# Editing a minibinder against dTDP-4-dehydrorhamnose reductase

The target is a bacterial dTDP-4-dehydrorhamnose reductase from the Terrabacteria group, and the starting design is an 89-residue minibinder. Every structure and every verdict on binding here comes from computation, not experiment.

Target sequence: MTRPWLVTGLTGTLAPHVAHALQAQGHTVTGWDRHTTPADDSPAAHAHLHTLNPQGILHLALGSETWAHALATHAHATGIPFVHTSTAMVYSAQAGGPHHPTQPTHPDSDYGHHKARTEHAIRNANPHAVIARIGWQIHPTATGNNMTQQLQAQHDQNGVIRASRHWTPATSFMTDTAHALATLAQDGTTGTVHLDSNAHDALTFPELVRGLARHLNRDWVVEETDDYTHDQRLVDDTTRLPSLRERLGLA

Starting design: KEKKFTGSGQSEELAFVLGTDDAPSKYEIIIDLDSIEKDENPNYRKANVRIKYKDEDGEEKEKKMRARVPSNFFFFFPFFFISAEEELD

A model of the two together, with the target as the first chain:
Amino acid sequence: MTRPWLVTGLTGTLAPHVAHALQAQGHTVTGWDRHTTPADDSPAAHAHLHTLNPQGILHLALGSETWAHALATHAHATGIPFVHTSTAMVYSAQAGGPHHPTQPTHPDSDYGHHKARTEHAIRNANPHAVIARIGWQIHPTATGNNMTQQLQAQHDQNGVIRASRHWTPATSFMTDTAHALATLAQDGTTGTVHLDSNAHDALTFPELVRGLARHLNRDWVVEETDDYTHDQRLVDDTTRLPSLRERLGLA
Amino acid sequence: KEKKFTGSGQSEELAFVLGTDDAPSKYEIIIDLDSIEKDENPNYRKANVRIKYKDEDGEEKEKKMRARVPSNFFFFFPFFFISAEEELD
């Protein structure tokens, strides 16, 4: 009656919003407690998966390649959906976006390399897995790696937000990302997808910051700079998110 | 000379840099401005970085590293990202 959705990463920033979206649809959600069950490919981890018997897995936690591989293998063997969040940082060696899902990855950081290896491990274990590459998340009040909170903190500290006019971020409102992930888990999607509300709008970081300030009624002072050049945009042929202009109320 | 960023809330990127399963809810990132060197990718600089935080037990912790940091770290740290090149004592 109540096969749960397994959502990893519930102590993080994004996963609680995904859990909320699933629960609003009437689903039962359970997390992975690393204090009681190792996040790996051990017999204890596999026994736990068997006992949980989830109806789908959203793997949103940071973890080892072997843990991701084990979760994806279980989802494949039992015929359930599997969604993993990856990152725009898999393209970080190439500052000249936009990037299409079929492009080869070129990470240039340990984090980006880790996520790229994790994508590979998942695809090897489960050809039907969804790998959703996301950008920086926006929420009006959430803590964590939330663009609004970090912008406000910088403004509080420095009296100004310095924003490069040569930076075009990949970014989405956190609740839009969460809704899209819950949908991807349930609509039969497979393969690699990109989730970026700025993909077509191509707002520069100063434009985004000013738009966000108006949207949230913040008195942010913005200084445009030239000190960071990066087009991070993640394009996809399929629209899955409201555009950034739409969300910010811009024309 | 140092540049300090104070933050709150968890992030996957911070957890990865610290080598922990859970990111701390509060932290301080300290960049040694005298250590700054060019990186081959102009979007980054190399710098000595200290990250101060409290673990789950409330114990003060500090991780020191030689790292790549975003070139705009002087005023803003978007997409919190530090890639350690080596740990420091």
């Amino acid at each position: 009656m109540t096969r749960p959705w397994l959502v990893t990463g519930l102590t993080g920033t994004l996963a609680p919003h995904v859990a909320h979206a699933l629960q609003a649809q009437g689903h039962t959600v359970t997390g992975w407690d690393r204090h009681t069950t190792p996040a790996d490919d051990s017999p204890a981890a596999h026994a736990h998966l068997h006992t949980l018997n989830p109806q789908g897995i959203l793997h949103l936690a940071l973890g080892s390649e072997t843990w991701a591989h084990a979760l994806a293998t279980h989802a494949h063997a039992t015929g359930i959906p599997f969604v993993h969040t990856s990152t725009a940082m898999v393209y970080s060696a190439q500052a000249g976006g936009p990037h299409h899902p079929t492009q080869p990855t070129h990470p240039d950081s340990d984090y980006g390399h880790h996520k790229a290896r994790t994508e590979h491990a998942i695809r090897n274990a489960n050809p039907h897995a969804v790998i959703a590459r996301i950008g920086w998340q926006i929420h009006p009040t959430a803590t964590g790696n939330n663009m609004t909170q970090q912008l406000q903190a910088q403004h509080d500290q420095n009296g100004v937000i310095r924003a490069s006019r040569h930076w075009t971020p990949a970014t989405s409102f956190m609740t839009d990302t969460a809704h899209a992930l819950a949908t991807l888990a349930q609509d039969g999607t497979t393969g690699t997808v990109h989730l970026d509300s700025n993909a077509h709008d191509a707002l520069t970081f100063p434009e985004l910051v000013r738009g966000l300030a108006r949207h949230l009624n913040r008195d942010w002072v913005v200084e445009e700079t030239d000190d960071y050049t990066h087009d991070q945009r993640l394009v996809d042929d399929t629209t899955r998110l409201p555009s950034l202009r739409e969300r910010l109320g811009l024309a | 000379k140092e540049k300090k960023f104070t933050g709150s809330g968890q992030s996957e990127e911070l957890a990865f840099v610290l080598g922990t399963d859970d990111a701390p809810s509060k932290y301080e990132i300290i960049i040694d401005l005298d250590s700054i060197e060019k990186d081959e990718n102009p979007n980054y600089r190399k710098a000595n970085v200290r990250i101060k935080y409290k673990d789950e037990d409330g114990e003060e912790k500090e991780k020191k590293m030689r790292a790549r940091v975003p070139s705009n770290f002087f005023f803003f740290f978007p997409f919190f990202f530090i890639s350690a090149e080596e740990e420091l004592d």

The binder's first helix lies against the target's Leu62, Asp110, Tyr111 and His114, with binder Glu12 forming a salt bridge to target Lys115. Binder Arg68, on the fourth strand, pairs with target Asp108. A phenylalanine-rich binder loop spreads over the target's Met89, Trp136, Arg162 and Trp167.

Each variant edits the baseline, meaning the best design so far, and is compared with it.

## Variant 1

Changing Phe5 to Tyr, Phe16 to Val and Phe75 to Tyr is predicted to be harmless but no improvement, so the baseline stays.

The smaller Val16 still packs against the target's Asp110, Tyr111 and His114, though not Leu62. Tyr5 settles against target Gln157, and Tyr75 keeps the contact with target Arg162. Binder Ala84 gains a backbone hydrogen bond to target Asp110 while Glu12 loses its salt bridge, so gains and losses may cancel.

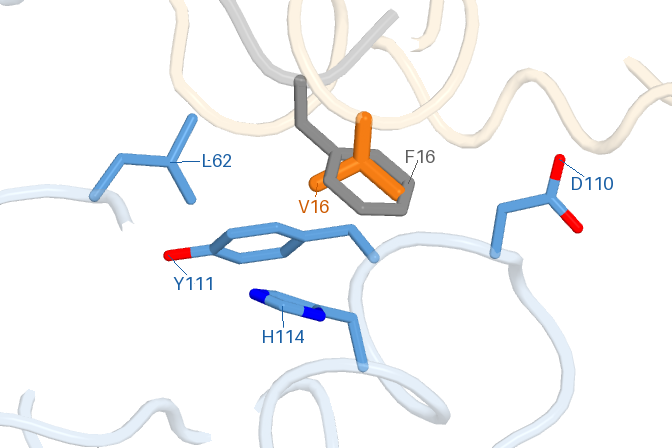
Phe16 to Val beside target Leu62, Asp110, Tyr111 and His114, with the old side chain gray, the new one orange and target residues blue. Throughout, dashed lines are the polar contacts of just the one model drawn; the description keeps to bonds found in a majority of the models.

## Variant 2

Phe16 to His with Tyr44 to Asp is predicted to be very harmful, and neither edit is kept.

The model cannot place this binder with confidence, so there are no new contacts to read. Histidine is more polar than the helix phenylalanine it replaces, and Asp44 puts a negative charge where tyrosine lay against target Asp108. Either could be responsible.

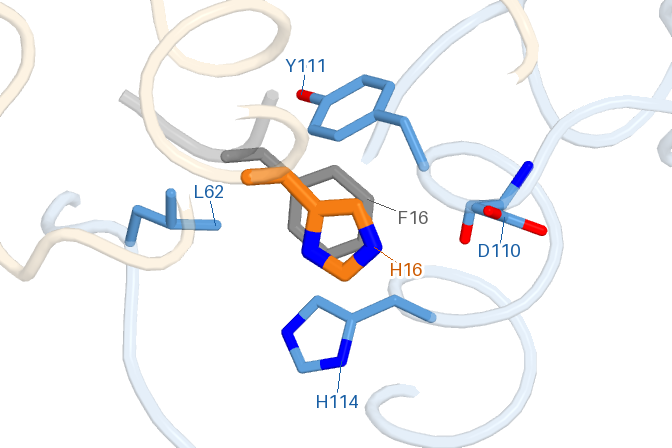
Phe16 to His, with target Leu62, Asp110, Tyr111 and His114.

## Variant 3

Three loop edits, Ser71 to Met, Phe75 to Tyr and Phe79 to Val, come out neutral in the prediction. The baseline is unchanged.

Met71 trades a hydrogen bond to the backbone of target Asp227 for packing against that residue. Tyr75 also reaches Asp227 and adds a backbone hydrogen bond to target Asn158. Val79 gives up phenylalanine's contacts with the target's Trp136, Trp167 and Gln232, which are either dispensable or compensated here.

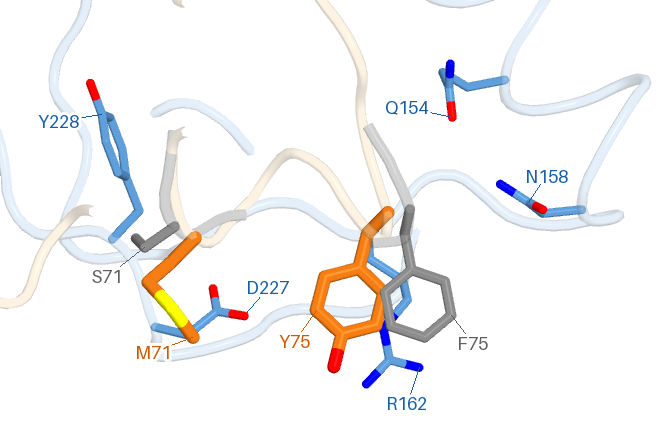
Phe75 to Tyr and Ser71 to Met, near target Asn158, Arg162 and Asp227.

## Variant 4

Phe16 to Val together with Asp22 to Glu is predicted to be helpful, and this becomes the baseline.

Val16 keeps phenylalanine's partners on the target, including Leu62, suggesting that a compact nonpolar group suffices. In a loop, Glu22 loses aspartate's hydrogen bond to target Thr11 and only grazes target Arg34. Binder Ala84 again bonds to target Asp110, while binder Gln10 and Ser11 let go of target Asn145. The contacts do not clearly explain the gain, and neither edit can be credited alone.

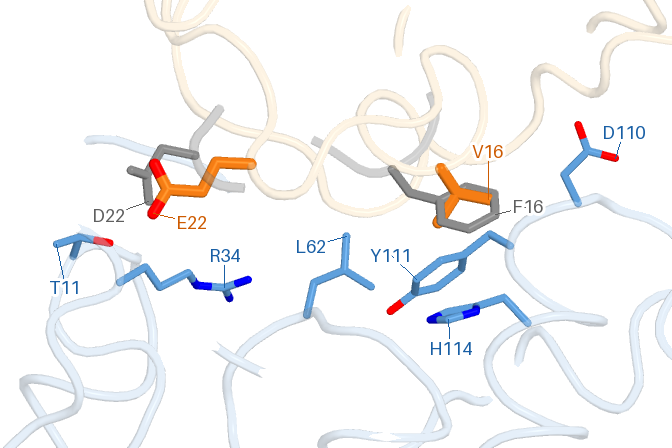
Phe16 to Val and Asp22 to Glu, with target Thr11, Arg34, Leu62 and Tyr111.

## Variant 5

With Tyr44 to Lys and Phe81 to Leu, the predicted effect is harmful, and both are dropped.

Tyr44, on the third strand, packed against and hydrogen-bonded to target Asp108. Lysine finds no lasting partner despite its complementary charge. Leu81 loses the ring's contacts with target Met89 and Tyr228, and binder Asn43 loses its hydrogen bond to the backbone of target Thr229. The flat aromatic faces may provide packing that these replacements cannot.

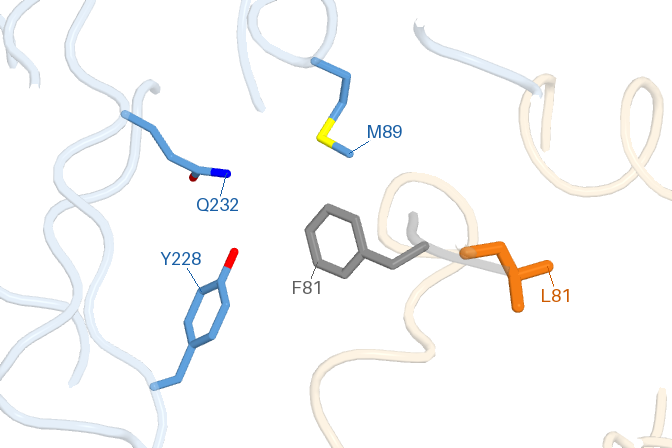
Phe81 to Leu, near target Met89, Tyr228 and Gln232.

## Variant 6

The model judges Glu13 to Arg plus Phe80 to Leu very harmful, so the baseline stands.

Arg13 still lies against target Tyr111, but its helix neighbor Glu12 loses both its packing and its hydrogen bond there. A longer, oppositely charged side chain may disturb that arrangement. In the loop, Leu80 loses phenylalanine's contact with target Trp136 and gains nothing.

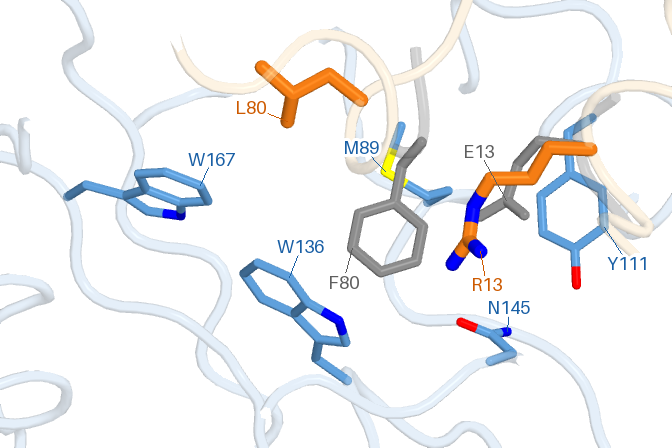
Glu13 to Arg and Phe80 to Leu, with target Tyr111, Trp136 and Asn145.

## Variant 7

Lys4 to Asn and Asn43 to Trp are together predicted to be strongly harmful and are discarded.

Asn4, on the first strand, makes a backbone hydrogen bond to target Gln157, which lysine only brushed. Trp43 rests on target Thr229 but loses asparagine's hydrogen bond to that backbone and its packing against target Tyr228. Binder Arg68 also loses its salt bridge. Bulk may be a poor substitute for a well-placed polar group in this loop.

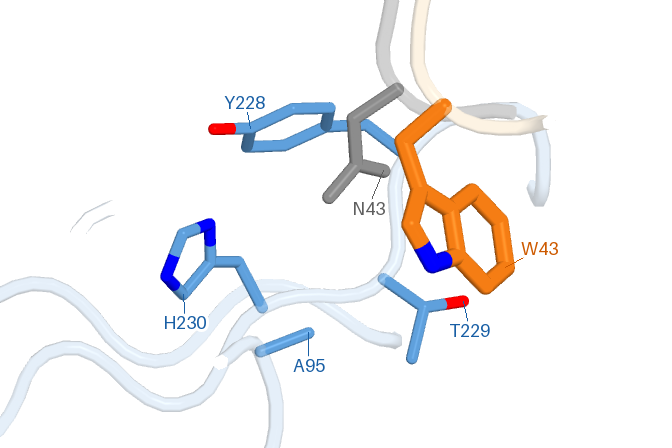
Asn43 to Trp, beside target Tyr228, Thr229 and His230.

## Variant 8

Combining Ile29 to Val, Phe80 to Gly and Ala84 to Ile is predicted to be helpful. All three pass into the new baseline.

Gly80 gives up packing on target Trp136 and makes a backbone hydrogen bond to target Ser109. Ile84 loses alanine's bond to target Asp110, but binder Ile82 now pairs with that residue, backbone to backbone. Binder Glu13 regains a hydrogen bond to target Asn145, and position 29 stays out of contact. Glycine's flexibility may let the loop lie closer, though its effect is not isolated.

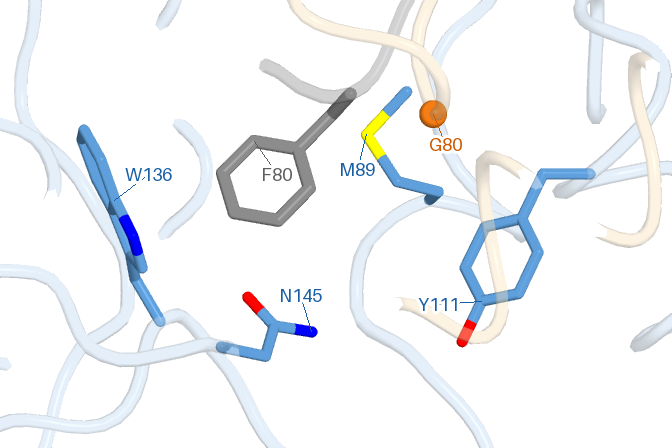
Phe80 to Gly, with target Met89, Tyr111, Trp136 and Asn145.

## Variant 9

For Tyr27 to Thr with Phe75 to Tyr, the prediction is harmful, and the baseline is retained.

Tyr75 leaves target Gln154 and adds hydrogen bonds to target Thr225 and Asp227, yet Glu12 loses its salt bridge. Position 27, on the second strand, has no stable target contact either way, so any effect would be indirect. Tyr75 also appeared in neutral variants, making it hard to blame alone.

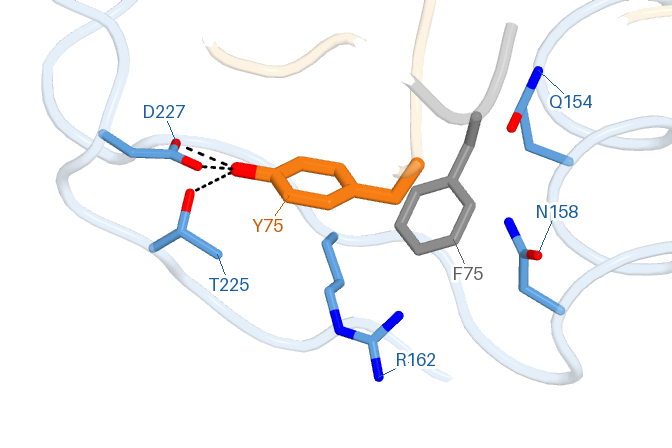
Phe75 to Tyr, among target Gln154, Arg162, Thr225 and Asp227.

## Variant 10

The edits Lys4 to Leu, Glu12 to Leu and Ala15 to Val are predicted to be severely harmful, and none is kept.

The binder shifts position. Leu12 cannot supply glutamate's hydrogen bond to target Tyr111 or salt bridge to Lys115, and ends up grazing target Gln157, where Leu4 now packs. Val15 loses alanine's light touch on target Leu62, and binder Glu13 leaves Tyr111 and Asn145. Glu12's polar bonds plausibly help hold the helix in place.

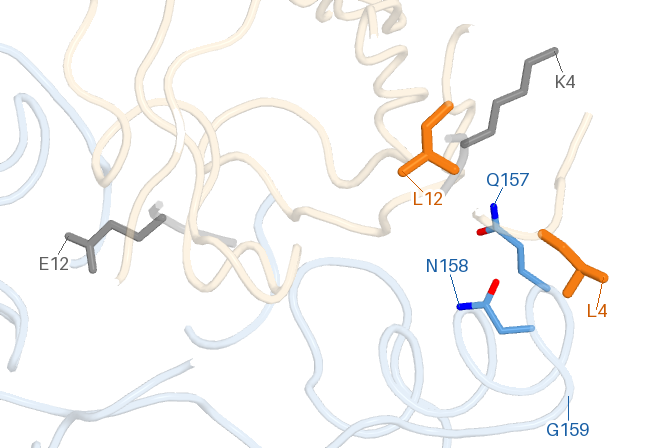
Glu12 to Leu and Lys4 to Leu near target Gln157 and Asn158, with the old binder superimposed on the new pose.

## Variant 11

Val16 to His, Asn72 to Ile and Phe75 to Ser make a set predicted to be very harmful. The baseline stays.

His16 hydrogen-bonds to the backbone of target Asp110 but loses Leu62. Ile72 adds target Trp167 to its contact with Tyr228, while the small Ser75 keeps target Arg162 and loses Gln154. Both variants carrying His16 fare badly, hinting that this site prefers a nonpolar group, although both include other edits.

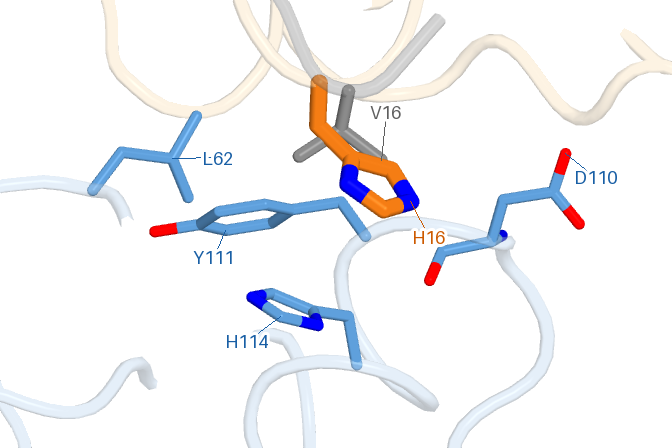
Val16 to His, against target Leu62, Asp110, Tyr111 and His114.

## Variant 12

Changing Tyr44 to Glu, Arg68 to Lys and Ile82 to Thr is computed to be harmful, so these are set aside.

Glu44 brings a like charge close to target Asp108. Lys68 retains a positive charge but loses arginine's salt bridge, packing and hydrogen bond there, perhaps because it lacks the reach and the broad guanidinium group. Thr82 preserves the backbone pairing with target Asp110, so the trouble more likely lies around Asp108.

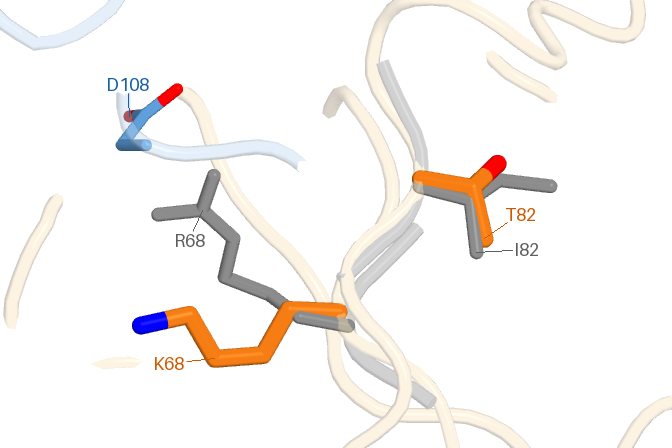
Ile82 to Thr and Arg68 to Lys, with target Asp108.

## Variant 13

Glu12 to Tyr, Asn43 to Ile and Phe76 to Lys are predicted to be highly harmful in combination and are not adopted.

The binder moves on the target. Tyr12 keeps target Leu62 but loses Tyr111 and Lys115. Ile43 packs against target Tyr228 and His230 without asparagine's hydrogen bond, and Lys76, like the phenylalanine before it, makes only glancing contact. As in variant 10, replacing Glu12 accompanies a displaced binder.

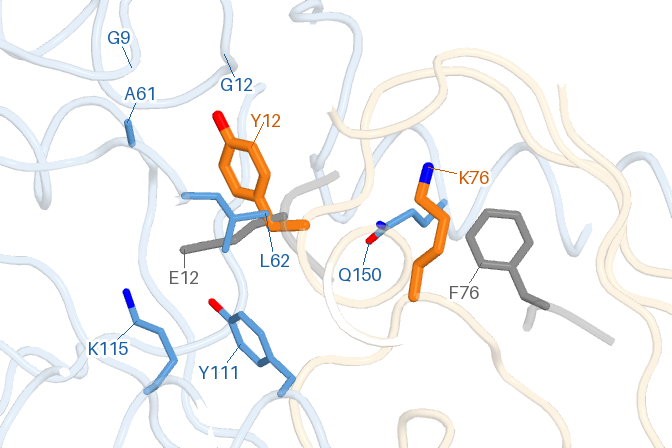
Glu12 to Tyr and Phe76 to Lys, with target Leu62, Tyr111, Lys115 and Gln150.

## Variant 14

Taken together, Tyr27 to Phe, Gly80 to Phe and Ile84 to Lys are predicted to be harmful, leaving the baseline in place.

Phe80 packs against target Met89 and Trp136 in place of glycine's bond to Ser109. Lys84 makes a backbone hydrogen bond to target Asp110, but Ile82's pairing and Glu12's salt bridge disappear. Position 27 remains out of contact. The added packing apparently does not repay the lost polar bonds.

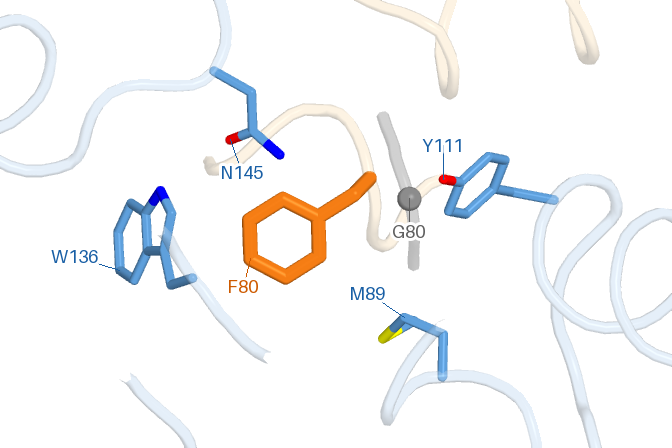
Gly80 to Phe, near target Met89, Tyr111 and Trp136.

## Variant 15

The prediction for Phe5 to Trp, Thr6 to Ser and Gly80 to Phe is very harmful, and the edits are rejected.

The binder is displaced, and positions 5 and 6 on its first strand lose their faint contact with target Gln157. Phe80 lands on target Gln150, away from Ser109. Ile82 again loses its backbone pairing, which suggests that a ring at position 80 interferes with it.

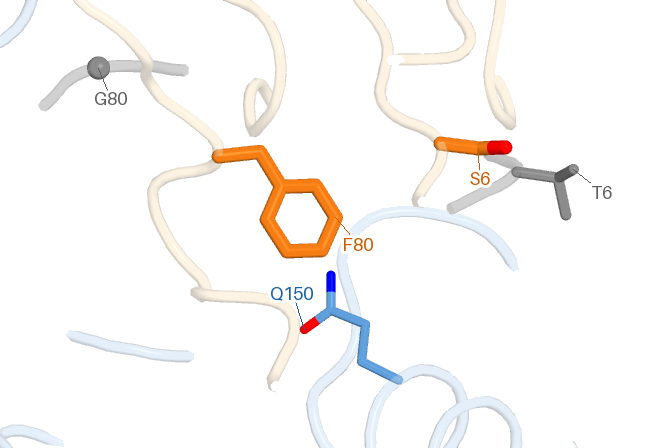
Gly80 to Phe and Thr6 to Ser with target Gln150, the old binder overlaid on the new pose.

## The final design

Variant 8 is the best overall, carrying Phe16 to Val, Asp22 to Glu, Ile29 to Val, Phe80 to Gly and Ala84 to Ile. It is predicted to bind better than the starting design, with a confidently modelled interface.

Final sequence: KEKKFTGSGQSEELAVVLGTDEAPSKYEVIIDLDSIEKDENPNYRKANVRIKYKDEDGEEKEKKMRARVPSNFFFFFPFGFISIEEELD

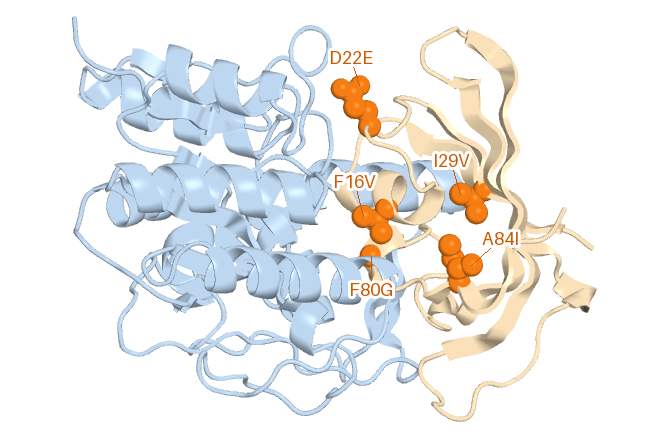
The final complex, with the target pale blue, the binder pale orange and side chains that differ from the start as orange spheres.

## What this target wants

Because edits came in groups, these preferences are inferences. On the binder's first helix, the predictions favor glutamate at 12, bonded to target Tyr111 and Lys115, and glutamate at 13, reaching target Asn145. Position 16 suits a nonpolar side chain against target Leu62 and His114, and valine is large enough.

Elsewhere they favor Arg68 against target Asp108, and small polar residues, Asn43 and Ser71, bonding to the backbone of target Thr229 and Asp227. The long loop does best with aromatic rings at 75, against target Arg162, and at 81, against target Met89 and Tyr228. Glycine at 80 accompanies backbone bonds from that loop to target Ser109 and Asp110.

The predictions disfavor replacing Glu12 or Asn43 with hydrophobic residues, arginine at 13, histidine at 16, lysine at 68, a charge at 44 and restoring the ring at 80. New contacts elsewhere do not appear to make up for losing the polar bonds that position the binder.